# Tuning a minibinder's interface with a bacterial hydrolase

The target is a bacterial hydrolase: MTPATPEFQFCPRCAAPLHDRVEGGFTRRFCRAEGCGFVWWDNPTPVVAAVVEHEGRLLLARNVAWPPGFFALVTGFLEKNELPHEAVQREVEEELSLRPLSAAFIGHYTFERMNQLIIAYHVPAEGTVRLNEELAEYKHLRFEQARYWPAATGYALRDWLRGKGFDPQEMAIPAK

The starting minibinder: DFFEELIAKSMMYRATRKVEEFRKSGKKENAEKIERLFERAKEVFKKGHYRELMYLAMNLFKLI

Folding the sequences together gives this model.
Amino acid sequence: MTPATPEFQFCPRCAAPLHDRVEGGFTRRFCRAEGCGFVWWDNPTPVVAAVVEHEGRLLLARNVAWPPGFFALVTGFLEKNELPHEAVQREVEEELSLRPLSAAFIGHYTFERMNQLIIAYHVPAEGTVRLNEELAEYKHLRFEQARYWPAATGYALRDWLRGKGFDPQEMAIPAK
Amino acid sequence: DFFEELIAKSMMYRATRKVEEFRKSGKKENAEKIERLFERAKEVFKKGHYRELMYLAMNLFKLI
């Protein structure tokens, strides 16, 4: 079992330093700033991921901050009072300017190192792609040509493709 | 670490862009807190504290 990471030094609510407090026999990190009240519970962050189907093909995208050649699923954070199937369709609309037709659940995945719960959906969508400011490019792939990253959302793509009868190959993670 | 860093880079880009948009908007509500959280986000990004960055950035976005 891994203890709480020592890297959490700042309150995410107000930016003040966090401190430890023993409460009922347990140590928790908390914000001491007047009026803040933040306590570190380390809940996983919900993230939705879309296996986007557009014009009969898989659509993958590359974030502007990523190196050339690295394409992945469209993702986004779940918002307050939003259902995951709504969030995933909203992200497809926001990032690609496409009209989602549906959202069919694929599965749950974890990205432990970032403490994320990934909720993945197949999202067929139509329209003309127009990328928002966060995406540098996109590509269409035939399902039989698609490969998957061996992490997080890559496993959602793998599982969806296998469910359609394909046997996708794993992509190699770049070496040091 | 590879995928962790990629996600952190995209989050840092988003935070930078949103703060720049906020500054141009002329809005003053939460401006000091937004700037403090952004400075902390940059600091933890340099340190490689990518989980912490995600939480700082998400809370920053709620204020914008």

Every structure and binding effect described here is computed by a model, and none is measured.

## Helix 3 and the middle of the site

Trial 1 mutates M to Q at binder position 54 and scores above the starting design. The methionine lies against target F77 and M114. Glutamine keeps both neighbours and adds hydrogen bonds to T45, Q116 and the backbone of M114, so its amide probably satisfies polar groups that methionine cannot. This design becomes the incumbent, the best so far.

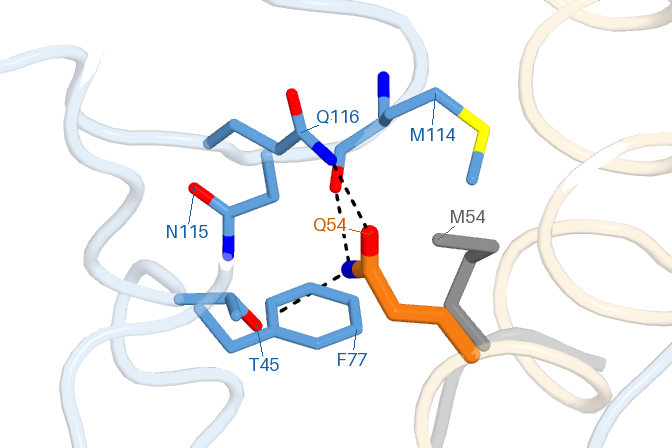
M to Q at binder position 54, with the old side chain gray, the new one orange, and target residues including T45, M114 and Q116 blue. These views use one predicted model apiece and draw its polar contacts as dashes; the text counts only contacts that most of the models share.

Trial 2, R to L at position 51, is predicted to be neutral. The arginine forms a salt bridge with target D42 and touches F8, R113 and M114, whereas leucine reaches only P6 and M114. The salt bridge seems dispensable, but the incumbent stays.

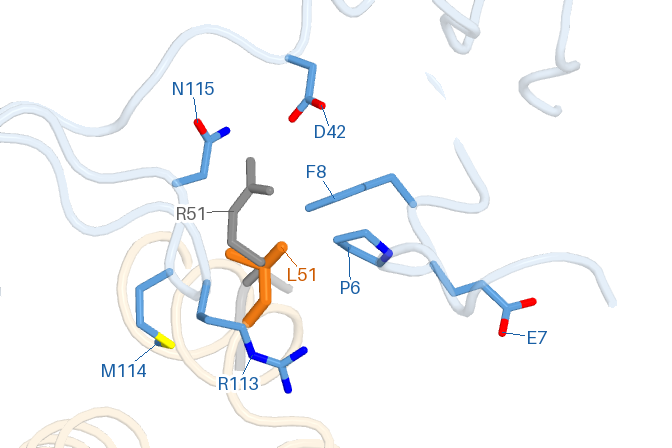
R to L at position 51, near target P6, D42 and M114.

## The N-terminal end and its partners across the bundle

Trial 3 combines D to E at position 1, E to K at 4 and Y to D at 55. It comes out far behind in the prediction, and the model cannot place it reliably. In the incumbent, D1 and E4 pair with target R113, while Y55 rests on P12 and W40. Lysine near an arginine and a carboxylate near nonpolar rings are both plausible liabilities.

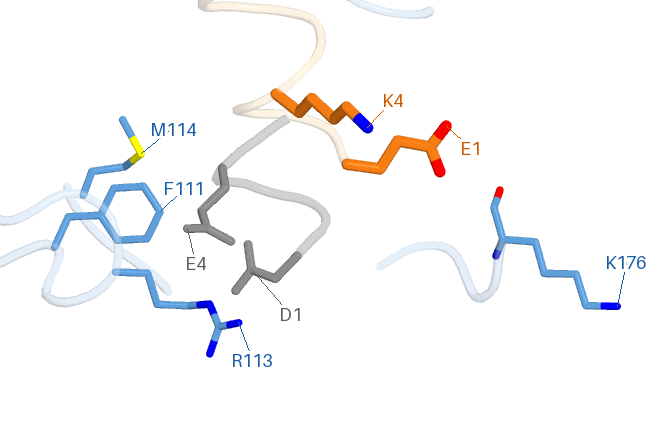
E to K at position 4 and D to E at 1, overlaid on the earlier pose near target R113 and M114.

Trial 4 mutates F to Y at position 3, L to P at 6, R to G at 40 and Q to N at 54, and scores far below the incumbent. Y3 gains a hydrogen bond to target T153 but leaves I173. The shorter N54 still bonds to T45 and Q116, yet loses F77 and the M114 backbone. Proline and glycine may also destabilize their helices, so no single cause stands out.

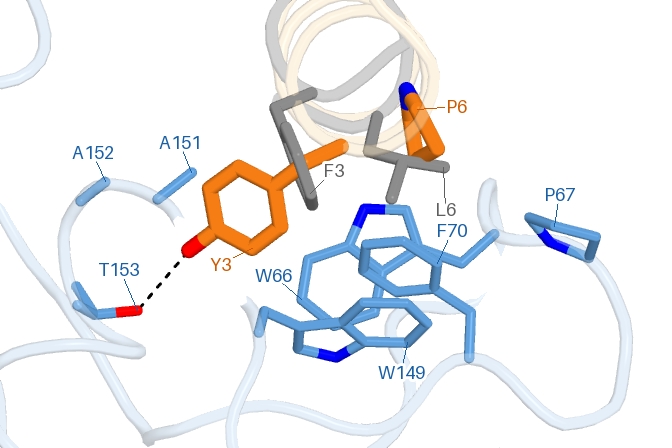
F to Y at position 3 and L to P at 6, near target W66, F70, W149 and T153.

Trial 5 brings F to E at position 3, R to K at 14, R to K at 40 and H to F at 49. It scores level with the incumbent and is not kept. E3 retains only F111 and A151 of the phenylalanine's hydrophobic partners, and K14 lacks the salt bridge to target E134. New contacts from helix 2 to target F10, P12 and C14 may compensate.

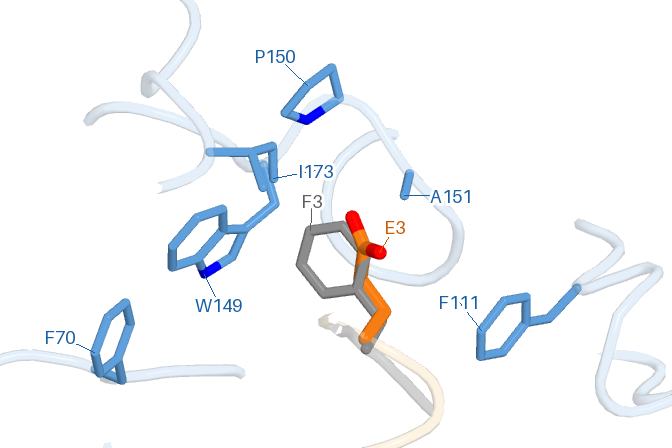
F to E at position 3, near target F111, W149, A151 and I173.

## Around target F8 and M114

Trial 6 mutates I to T at position 7, Y to W at 13, K to M at 47 and R to D at 51. The prediction is essentially unchanged, so the incumbent stands. T7 loses target F111, while W13 lies along V64, E133 and E134. D51 gives up the D42 salt bridge and sits near the like-charged E7, again suggesting that this position need not be positive.

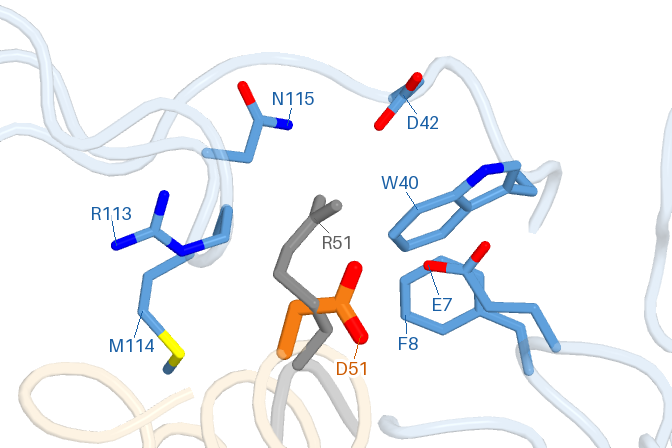
R to D at position 51, near target E7, F8 and D42.

Trial 7, R to F at position 51, is predicted to be strongly deleterious. The ring touches target E7, F8, M114 and N115, and binder I7 loses M114. Leucine and aspartate also forgo the salt bridge, so its loss is a poor explanation. More likely, a rigid, bulky ring fits badly here.

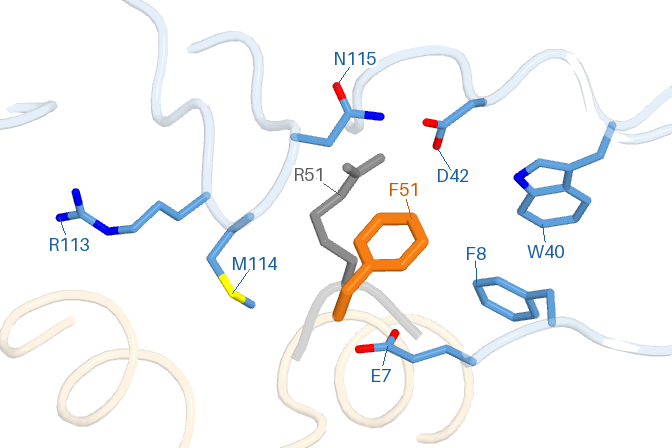
F replacing R at position 51, among target E7, F8, M114 and N115.

## Helix 1 and the target's N63 to W66 stretch

In trial 8, K to Q at position 9 comes out behind in the prediction. Either side chain only grazes target A65, so the local contacts do not explain the result. Elsewhere, binder I7, Y13 and Y55 lose target M114, E134 and P12 respectively, perhaps through a small shift in pose.

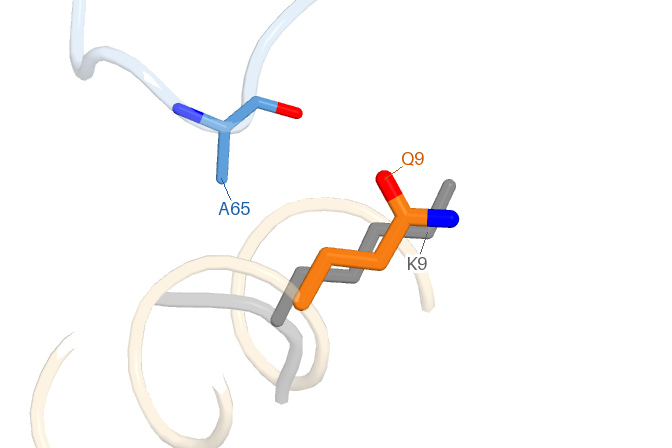
K to Q at position 9, beside target A65.

Trial 9 combines I to S at position 7, S to D at 10 and H to D at 49. It ties with the incumbent in the prediction and is set aside. S7 only brushes target F111 and M114, and D49 loses the histidine's contacts with T5 and E7. A new hydrogen bond from D10 to target N63 may offset these losses.

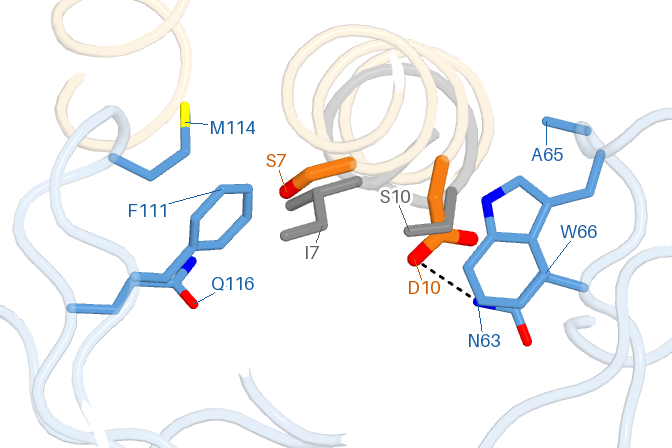
I to S at position 7 and S to D at 10, near target N63, F111 and M114.

Trial 10 mutates S to A at position 10 and Y to H at 13, and is predicted to be beneficial. A10 sits more loosely against target N63 than serine does, and H13 keeps V64 but gives up E133 and E134. The contacts offer no clear reason, although alanine's preference for helices could help. Both mutations enter the incumbent.

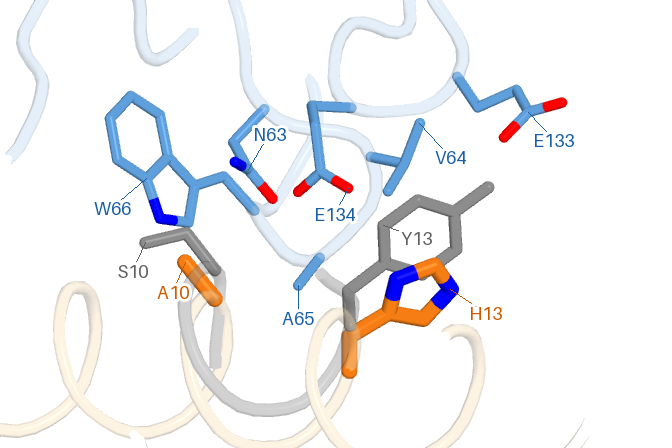
Y to H at position 13 and S to A at 10, near target N63, V64 and E134.

## The flanks of target R113 and M114

Trial 11 makes F to Y at position 3, Y to R at 50, R to Y at 51 and E to Q at 52. It scores far below the incumbent. Y3 bonds to target T153 but loses F111, W149 and I173. R50 still touches M114, while Q52 loses a hydrogen bond to the F8 backbone. Y51 lodges among F8, W40, M114 and N115, echoing the ring in trial 7, though any of these mutations could contribute.

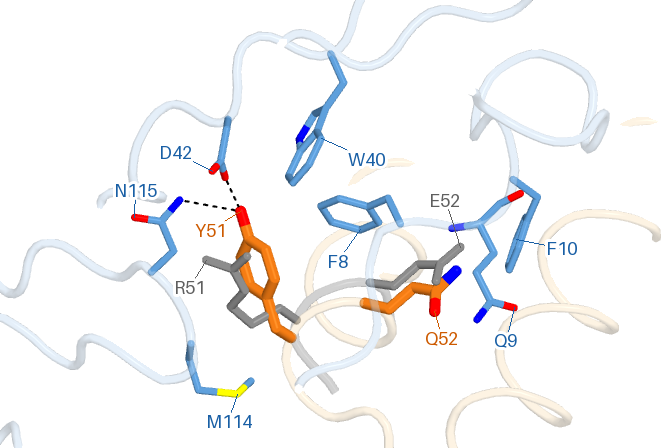
R to Y at position 51 and E to Q at 52, near target F8, F10, W40 and N115.

Trial 12, with E to A at position 4, M to I at 11 and K to Q at 47, comes out ahead in the prediction and becomes the incumbent. A4 stays against target R113 and M114 without the salt bridge, and position 47 still only skims T5. I11 settles onto F77, which methionine only grazes. That firmer hydrophobic contact may help, but it is not tested alone.

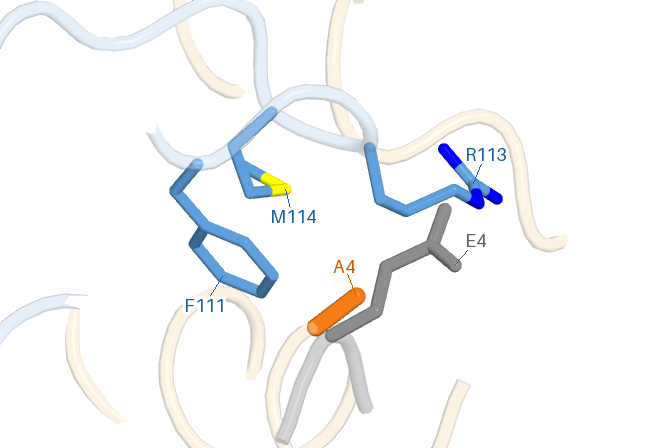
E to A at position 4, near target F111, R113 and M114.

Trial 13 pairs D to Q at position 1 with F to V at 3. It is predicted to be strongly deleterious and yields no dependable binding geometry. The incumbent's D1 touches target R113, and its F3 nestles among F70, F111, W149, A151 and I173. Valine may cover that patch poorly, but size alone is a doubtful explanation, since glutamate is tolerated in trial 5.

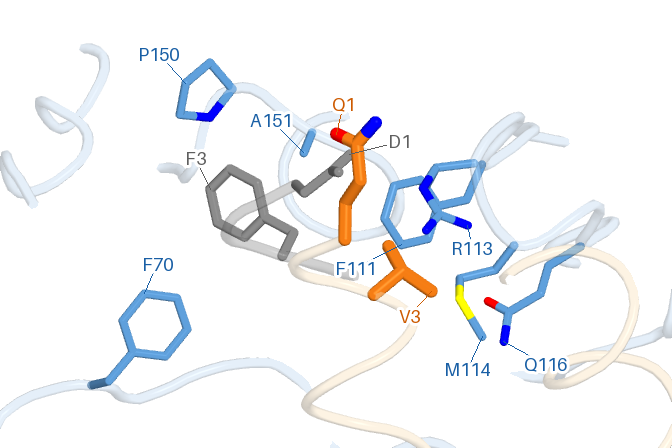
F to V at position 3 and D to Q at 1, overlaid on the earlier pose near target F70, F111 and R113.

## The target's N-terminal loop

Trial 14 mutates R to K at position 40, Y to V at 55, M to L at 58 and N to G at 59. It scores above the incumbent and replaces it. V55 keeps target P12 and W40, L58 keeps F77 but leaves T45, and G59 just reaches P12. K40 rests on target F10, while binder R36 and L37 gain contacts with P12, C14 and A15. Smaller side chains on helix 3 may let helix 2 approach this loop more closely.

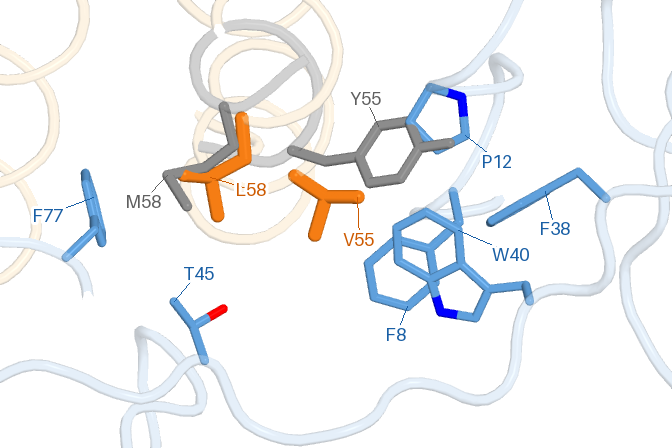
Y to V at position 55 and M to L at 58, near target P12, W40 and F77.

Trial 15 combines D to R at position 1, F to Y at 2, R to P at 51 and E to K at 52. It falls far behind in the prediction, with no trustworthy placement. The incumbent's F2 touches target F70, I173 and P174, and its E52 bonds to the backbone of Q9 and F10. Lysine cannot accept such bonds, proline may distort helix 3, and R1 could repel target R113.

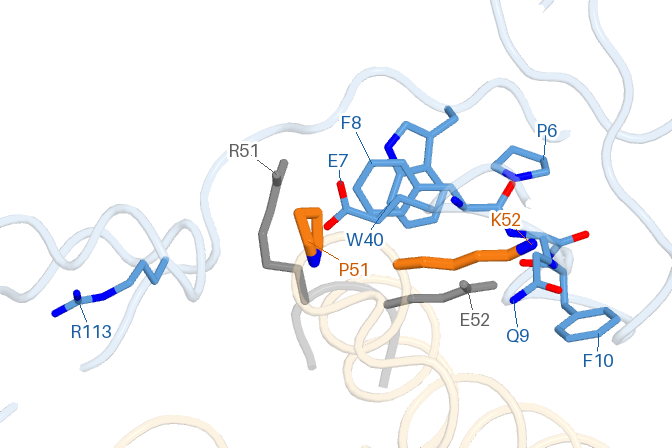
R to P at position 51 and E to K at 52, overlaid on the earlier pose near target F8, Q9 and F10.

## Charge beside target R113

Trial 16, D to N at position 1, is predicted to be neutral and is not adopted. Asparagine still touches target R113 but forms no salt bridge. An ion pair at a flexible chain end probably contributes little.

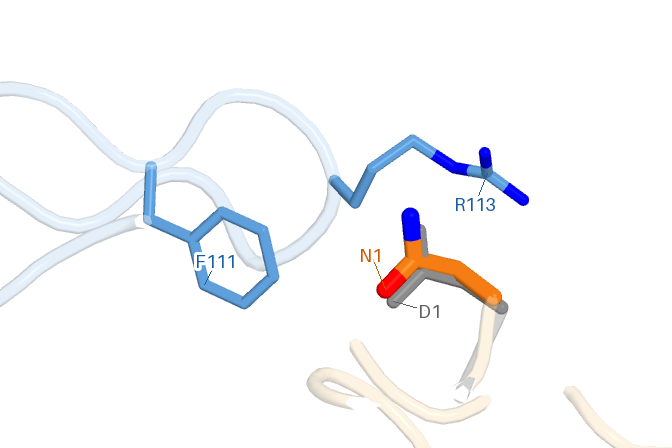
D to N at position 1, near target F111 and R113.

In trial 17, A to D at position 4 scores about the same as the incumbent, which remains. Aspartate keeps target M114 and adds F111 and a salt bridge to R113. The cost of stripping water from the charges may cancel that gain.

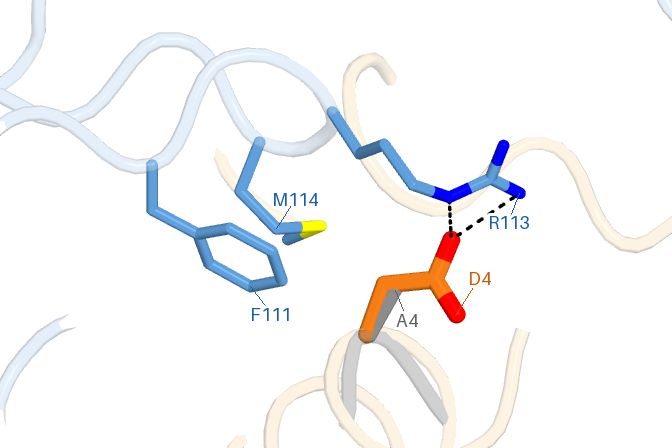
A to D at position 4, near target F111, R113 and M114.

## What the predictions favor

The best design carries the mutations of trials 1, 10, 12 and 14, and scores far above the start with a confidently modelled interface: DFFAELIAKAIMHRATRKVEEFRKSGKKENAEKIERLFEKAKEVFKQGHYRELQVLALGLFKLI

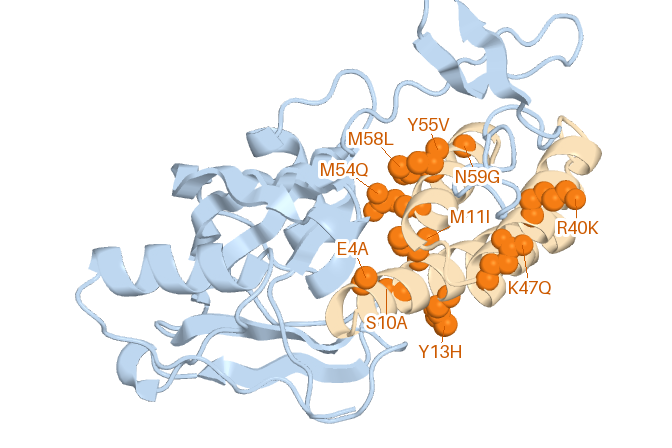
The final complex, with the target pale blue, the binder pale orange and side chains that differ from the start as orange spheres.

The clearest preference is for glutamine at binder position 54, long enough to lie against target F77 while hydrogen bonding to T45, Q116 and the M114 backbone. It is the only predicted gain traced to a single mutation.

Around it, the predictions favor nonpolar coverage. Binder F2 and F3 cover the patch around target F70, F111, W149 and I173, while L6 meets W66 and I7 meets M114. Binder I11 and L58 share F77, and V55 rests on P12 and W40. Compact residues at 10, 13, 55 and 59 also score well, though only in combination.

Along the target's N-terminal loop, the favored design uses binder E52 to bond to the backbone of Q9 and F10, with helix 2 lying over F10 to A15. Salt bridges from positions 1, 4 and 51 appear optional, whereas K9 is preferred to glutamine for unclear reasons.

The predictions argue against an aromatic ring at binder position 51. With less certainty, because these changes only appear in groups, they also disfavor helical prolines, tyrosine or valine at 3, aspartate at 55 and positive charges at 1 or 4 facing target R113.